Client: The target is cytochrome c from Gammaproteobacteria: MQKTVLSITLLASLFGVVAEANSMPDPYAEPAAAIQARQGVHRLMGASLMDAGAIATGKKPWNGFTMLNRVDSLAGLSIIYNDFFFVPDSFTESKASDDLLERKEEFQSRSKALKNATLGLRLAVRNHDGNSSMKAVVTTIQACNACHQSFMKPATRLILPLPDAPAGH

The starting nanobody, numbered sequentially along its chain, is: QVQLVESGGGLVQAGDSLRLSCAASGRTDSTDDLGWFRQAPGKERERVASIGWSGNRTDYADSVKGRFTISRDNAKRTLYLQMNTLKPEDTAVYYCAAFGRFFKLYWGQGTQVTVSS

Computed backbone of the complex, before any changes:
């Protein structure tokens, strides 16, 4: 009883925990890990974009540190986002449409457009180009929505709202 | 409302150094990126240098790299531009700017720098 539990629990508390950590699923190869990883990436992209938009339009107080962090995070996440959709058998627990693999070139085009929009937003913010920065927020939302229209299952499709005119502008 | 007030401009000879200062007031945080811009007569306003809120992420126009140094002191709420080895083509009105709310640049009134040959 305790010897059986001890052998599992003691190894887990000293070397078993390390062995379990060393056996973490590879999200670039294993479908359940890929689904979990891209859902996380997708949520963080959405959160980063919505926070940046709220700051940009005055719905949240301006903070240059936070703005830069949001646009940098969004750009970095968009670069790796594509990888998690091409792990075989990962689509059974995904909001992505069942025909994603059949439409790989279209997906790559939409993913590239999103990536380019986020990179343009980061560049405009870093260059202090106000008009380009605001336009790039809108362009990025539009790129998200274009991908959602093409590749999300209709029952779970999300369309992000475009921002209103800035408050007090 | 942020206010930016430049000082330290004047008439100098080619090869001289000059330090510009920009005092920021009416602000409660120091998270804005700051910059120096200049406008010579008949030319478009151009960025000279910019600096991030922590003193990192400096950037310079190619025409001033190695000669000009941007810095900031957040405790004093002051932005600086050290201008060394001045040339007649550096003659311009120099403007302090903050990049802030609504993605806007908020400008000072400018200070004249004139470099005679």
């Amino acid at each position: 009883m305790q010897k059986t539990v001890l052998s599992i629990t003691l190894l887990a508390s000293l070397f078993g925990v390390v062995a379990e950590a060393n056996s973490m699923p590879d999200p670039y190869a294993e479908p359940a890990a890929a689904i979990q990883a891209r859902q996380g990436v997708h949520r963080l992209m959405g959160a980063s974009l919505m926070d940046a938009g709220a700051i940009a339009t005055g719905k949240k107080p301006w903070n240059g540190f936070t703005m830069l962090n949001r646009v940098d995070s969004l750009a970095g996440l968009s670069i790796i986002y594509n990888d998690f959709f091409f792990v075989p058998d990962s689509f059974t627990e995904s909001k992505a449409s069942d025909d994603l693999l059949e439409r790989k070139e279209e997906f790559q085009s939409r993913s590239k457009a999103l990536k380019n929009a986020t990179l343009g937003l980061r560049l405009a913010v870093r260059n202090h180009d106000g008009n380009s920065s605001m336009k790039a927020v809108v362009t990025t939302i539009q790129a998200c929505n274009a991908c959602h229209q093409s590749f999300m299952k209709p029952a779970t499709r999300l369309i992000l709202p475009l921002p209103d005119a800035p408050a007090g502008h | 409302q942020v206010q930016l007030v430049e000082s330290g401009g004047g008439l100098v000879q080619a090869g001289d150094s000059l330090r510009l200062s920009c005092a920021a007031s009416g602000r409660t945080d120091s998270t804005d990126d700051l910059g120096w811009f200049r406008q010579a007569p008949g030319k478009e306003r151009e960025r000279v240098a910019s600096i991030g809120w922590s003193g990192n992420r400096t950037d310079y126009a190619d025409s001033v790299k190695g000669r000009f140094t941007i810095s900031r002191d957040n405790a004093k709420r002051t932005l600086y531009l050290q201008m060394n080895t001045l040339k007649p083509e550096d003659t311009a009105v120099y403007y302090c700017a903050a990049f802030g709310r609504f993605f806007k640049l908020y400008w000072g009134q400018g200070t004249q720098v004139t470099v005679s040959s």

Consultant: Every structure and outcome discussed here comes from prediction rather than measurement.

Client: Is binding impaired by L105Q in the binder's CDR3?

Consultant: Yes, it is predicted to be severely impaired. L105 only grazes target H128, yet with glutamine there the binder cannot be placed reliably. So slight a contact doesn't explain so large a loss. The starting design remains the current lead.

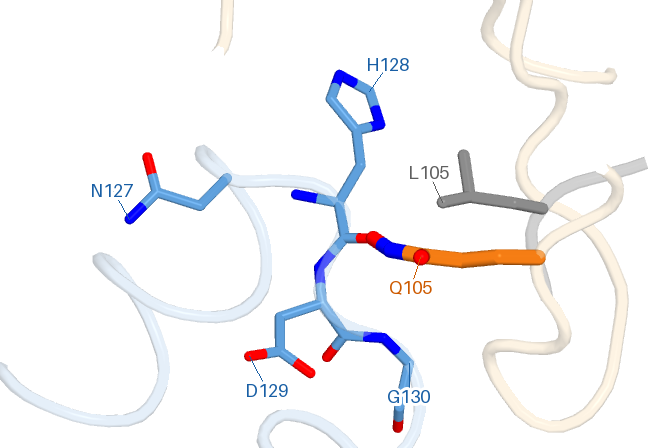
L105Q is shown near target H128 and G130, with the old side chain gray, the new one orange and target residues blue. The close-ups each come from a single predicted structure, whose polar contacts are dashed; the text counts only contacts that most of the models share.

Client: Assess whether the variant with R57E in CDR2 and F99Q in CDR3 is likely to gain or lose affinity.

Consultant: It is predicted to gain affinity, and becomes the current lead. R57 lay against target L68, whereas E57 hydrogen-bonds to target N63 and rests on F65. F99 contacted target V125 and H128, whereas Q99 lies against target W62 and hydrogen-bonds to it through its own backbone.

The whole binder shifts. Its T31 reaches target P61, its F37 meets target H128, and its D33 takes over from T31 in bonding to the target's G64 backbone. Hydrogen bonds from binder D32 to target W62 and from binder D33 to target H128 disappear. The gain may come from this reseating, and neither replacement can be credited alone.

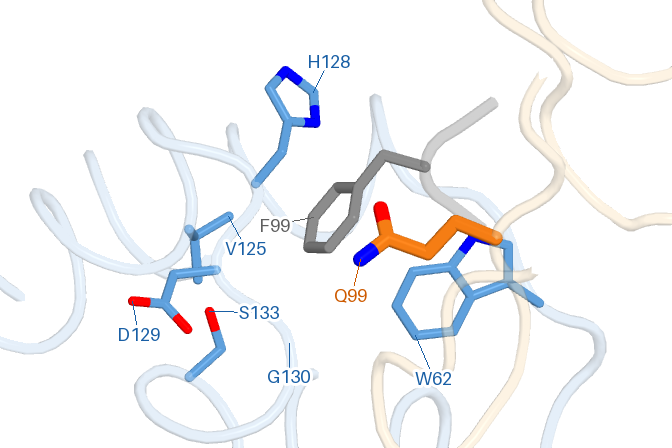
F99Q is shown with target W62, V125 and H128.

Client: Do F102L and F103M in CDR3 make it bind better?

Consultant: No, predicted binding is far worse, with no dependable arrangement of the complex. In the current lead, F102 contacts target T57 and P166, and its backbone bonds to that of target A56. F103 fills a largely hydrophobic target pocket including W62, M67, V125, M134 and V137. Smaller, more flexible side chains may fit these surfaces poorly, though their separate effects are unknown.

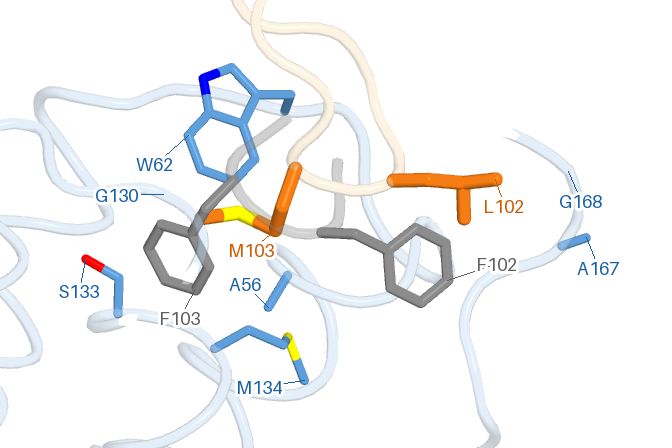
F102L and F103M are laid onto the earlier design's pose, near target A56, W62 and M134.

Client: Does pairing R101P with F102M weaken or strengthen the grip?

Consultant: It weakens the modelled grip. This CDR3 pair trades contacts: R101 touched target G58, while P101 meets target W62. M102 keeps the backbone bond to target A56 and the contact with T57, but exchanges target P166 for M134. Proline's rigidity or the loss of the aromatic ring could be responsible.

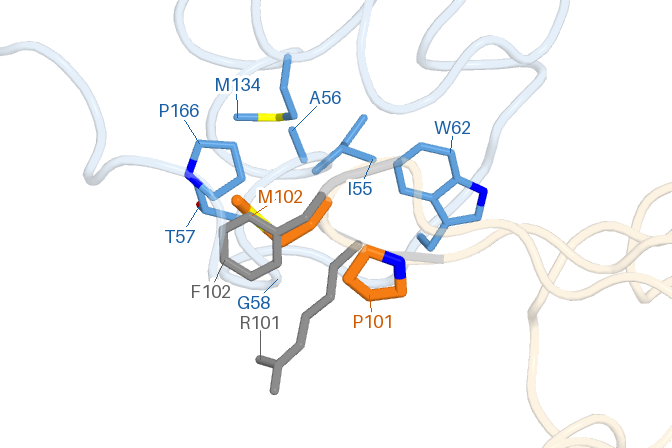
R101P and F102M are shown with target T57, G58, W62, M134 and P166.

Client: Identify the impact of E57D with F102V on binding strength.

Consultant: Predicted strength drops sharply, and the binder has no trustworthy placement. Aspartate keeps the charge of E57 but is shorter, so it may not reach target N63 and F65. Valine, branched close to the backbone, might disturb the bond that F102 makes to target A56. Either could contribute.

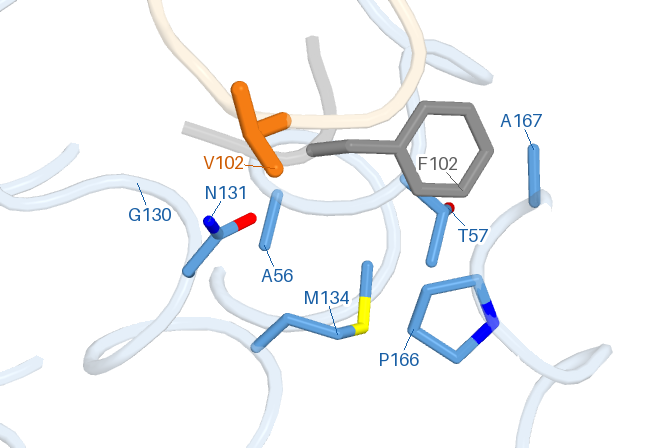
F102V is shown with target A56, T57, M134 and P166.

Client: Would swapping the current lead for the E57F variant improve our hit?

Consultant: No, it is a large predicted setback, leaving the binding mode uncertain. A phenyl ring might seem a natural partner for target F65, but it cannot make the glutamate's hydrogen bond to target N63. This replacement comes alone, so I infer that the site suits a flexible polar side chain better than a bulky ring.

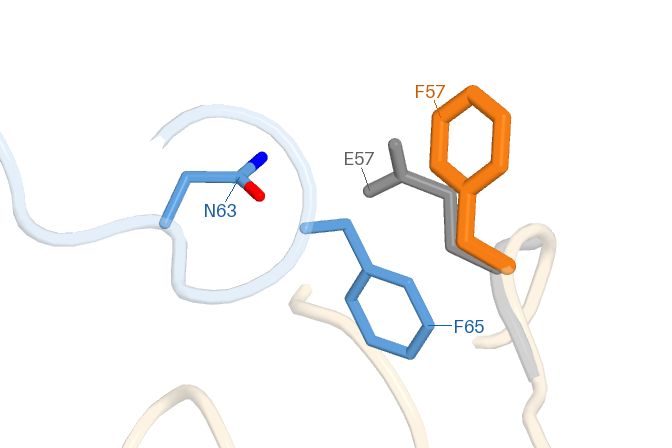
E57F is laid onto the earlier design's pose beside target N63 and F65.

Client: Is binding impaired by T31N in CDR1 together with F102N?

Consultant: Yes, the prediction is weaker binding. T31 rested on target P61 and bonded to the backbone of target W62, whereas N31 merely brushes them. N102 retains the backbone bond to target A56 but loses the ring's contacts with T57 and P166. Binder Q99 gains a hydrogen bond to target H128, which apparently doesn't offset these losses.

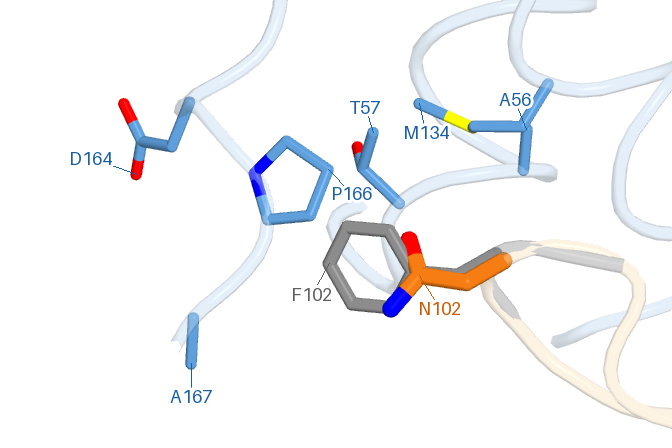
F102N is shown with target A56, T57 and P166.

Client: Is the variant with S50E and G52T in CDR2 likely to gain or lose affinity?

Consultant: It is expected to lose a great deal, and no convincing complex emerges. S50 and G52 are both small and just within reach of target F65. A long, charged glutamate or a branched threonine may crowd that ring or distort the binder nearby.

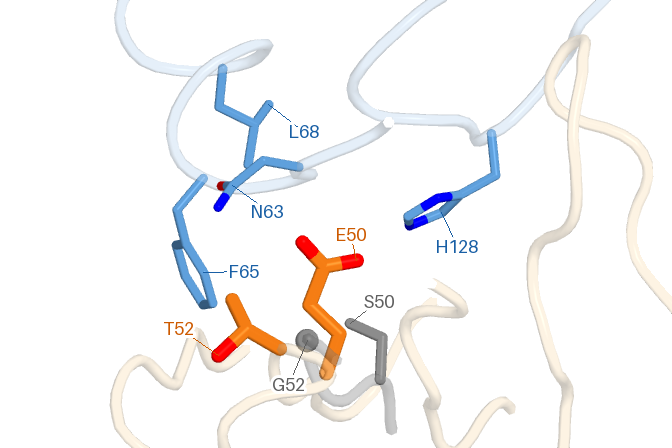
S50E and G52T are shown with target N63, F65, L68 and H128.

Client: Do D33N in CDR1 and R101Q in CDR3 make it bind better?

Consultant: No, computed binding is much worse, and the binder's position becomes unclear. D33 hydrogen-bonds to target W62 and the G64 backbone while lying against F65. Asparagine turns an accepting oxygen into a donor group and removes the charge, which could break that network. R101, beside target G58, also loses its charge, so D33N isn't isolated as the cause.

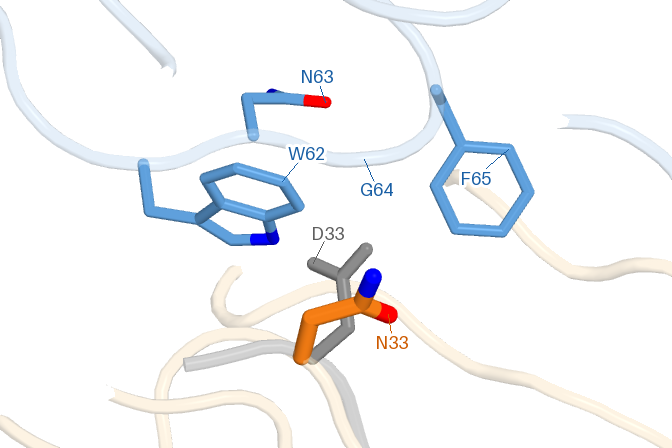
D33N is laid onto the earlier design's pose near target W62, G64 and F65.

Client: Does combining G52S with L105M weaken or strengthen the grip?

Consultant: It strengthens the predicted grip, and this variant becomes the current lead. G52 scarcely reached target F65, while S52 sits against it. L105 skimmed target H128 and G130, while M105 settles onto H128. A small serine and a flexible methionine plausibly close gaps without crowding, though their shares of the gain can't be separated.

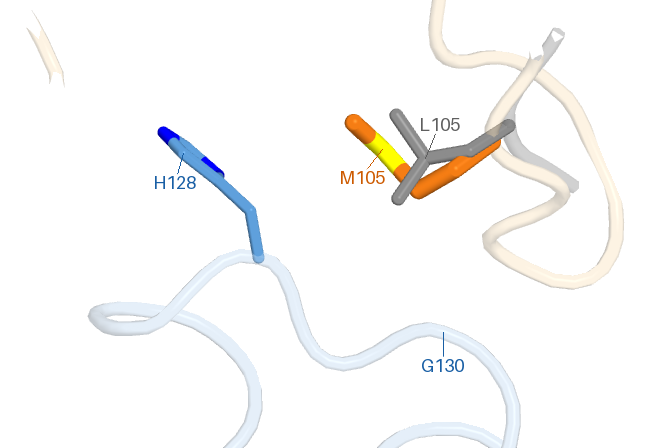
L105M is shown with target H128 and G130.

Client: Identify the impact of R101P alone on binding strength.

Consultant: Predicted strength is essentially unaffected, so the current lead keeps R101. Proline preserves the contact with target G58 and adds W62, while binder F102 picks up target A165. Arginine's charge therefore seems dispensable. That hints that the accompanying F102M and D33N drove the earlier losses, although the lead has since changed and glutamine isn't proline.

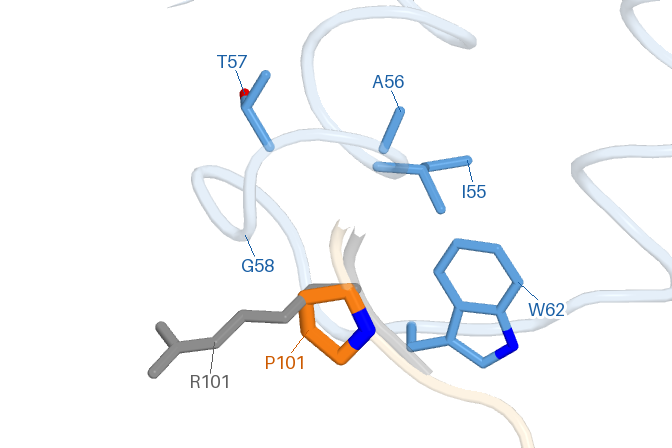
R101P is shown with target G58 and W62.

Client: Would swapping the current lead for the F102G variant improve our hit?

Consultant: No, it is predicted to be a lateral change, and F102 stays. Glycine gives up the side-chain contacts with target T57, M134 and P166 but keeps the backbone bond to A56. The main chain may matter more here than the ring. That bond is no guarantee, since the weaker variants carrying M102 and N102 also have it.

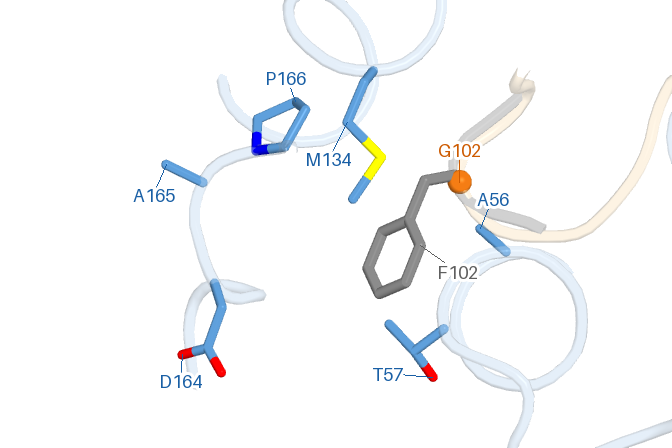
F102G is shown with target A56, T57, M134 and P166.

Client: Is binding impaired by Q99R with F102M?

Consultant: Yes, heavily, according to the prediction. R99 keeps the glutamine's interactions with target W62, contacts H128, and adds hydrogen bonds to target H128 and the V125 backbone. M102 retains the same partners as F102. These contacts don't explain the loss. Confining a large, charged arginine may cost more than its bonds repay, but methionine could also contribute.

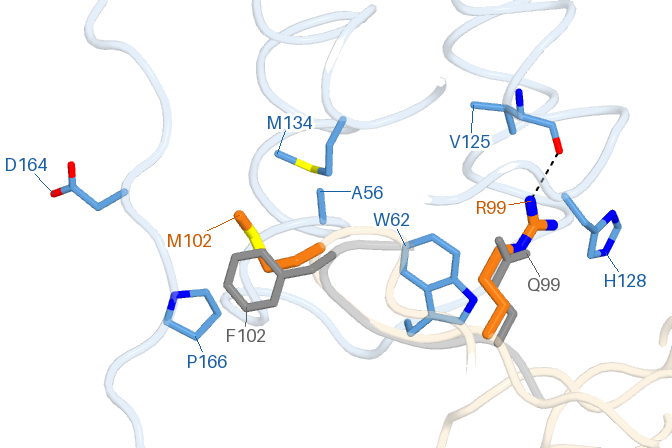
Q99R and F102M are shown with target A56, W62, V125, H128 and M134.

Client: Assess whether the variant with S52V and F102K is likely to gain or lose affinity.

Consultant: A large loss is predicted, with no reliable docked arrangement. Valine may be too bulky where S52 meets target F65, echoing the earlier variant with branched threonine there. Lysine brings a charge to where F102 touches the nonpolar target residues M134 and P166. Either explanation is plausible.

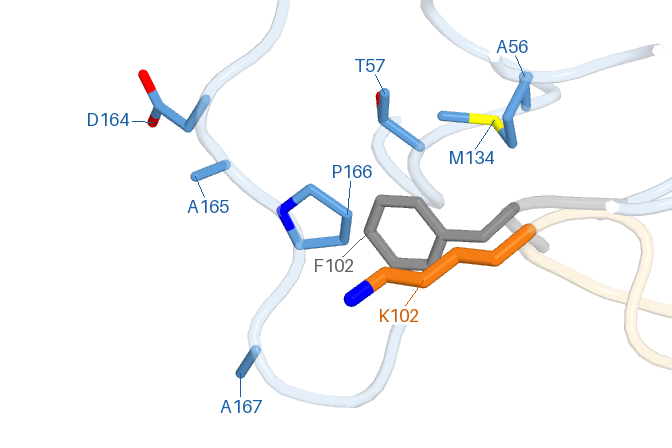
F102K is shown with target A56, M134, D164 and P166.

Client: Does S50G make it bind better?

Consultant: Yes, predicted binding goes up, making this the current lead. Like serine, glycine only brushes target F65, so the local contact doesn't explain the gain. Elsewhere, binder framework residue R47 gains a hydrogen bond to target H128, while binder E57 loses its bond to target N63 and binder M105 loses its packing against target H128. Removing the side chain may let the interface settle differently.

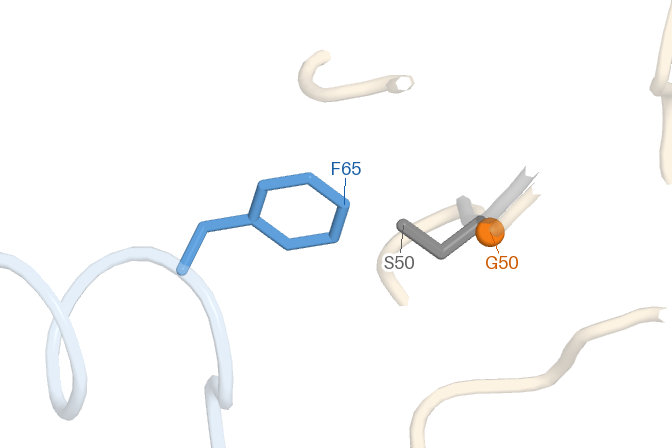
S50G is shown beside target F65.

Client: Does T58D in CDR2 with F103M in CDR3 weaken or strengthen the grip?

Consultant: It greatly weakens the computed grip. Binder position 58 only grazes target F65 with either residue. M103 stays in the pocket but loses the ring's contacts with target A56, V125 and V137. Binder T31 also lets go of target P61 and W62, although binder E57 and M105 regain their contacts with target N63 and H128, respectively. An underfilled pocket is the likeliest reading, but F103M never appears alone.

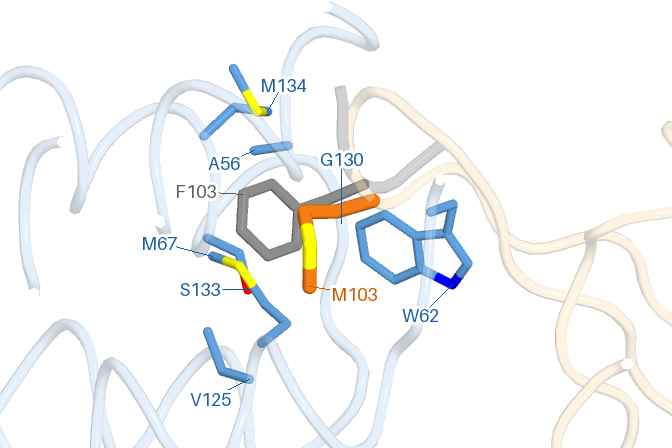
F103M is shown with target A56, W62, M67, V125 and M134.

Client: Which design comes out best overall?

Consultant: The one carrying S50G, G52S, R57E, F99Q and L105M. It is predicted to bind far better than the start, with a confidently modelled interface: QVQLVESGGGLVQAGDSLRLSCAASGRTDSTDDLGWFRQAPGKERERVAGISWSGNETDYADSVKGRFTISRDNAKRTLYLQMNTLKPEDTAVYYCAAQGRFFKMYWGQGTQVTVSS

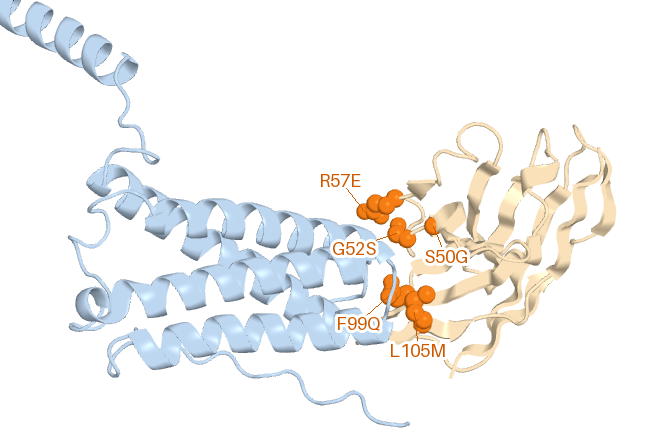
The final complex is shown with the target pale blue, the binder pale orange and the side chains that differ from the start as orange spheres.

Client: What does this target want from a binder?

Consultant: The predictions favor a large aromatic side chain at binder position 103, filling the target pocket formed by A56, W62, M67, V125, G130, S133, M134 and V137. They also favor polar residues along the target's P61 to F65 stretch: binder T31 and D33 bond to its backbone, and the backbone of binder Q99 bonds to target W62.

Around target F65, the preferred binder has glycine at 50, serine at 52 and glutamate at 57, with D59 also touching the ring. Its framework residues F37 and R47 hold target H128. Binder position 102 supplies a backbone bond to target A56, with phenylalanine or glycine doing about equally well, and 101 accepts arginine or proline. Methionine is retained at 105, though its close contact doesn't persist.

The clearest things to avoid in the binder are glutamine at 105 and phenylalanine at 57. With less certainty, because they come in pairs, the predictions also disfavor methionine at 103, asparagine at 31 or 33, glutamate at 50, branched residues at 52, aspartate at 57, arginine at 99 and the other replacements tried at 102.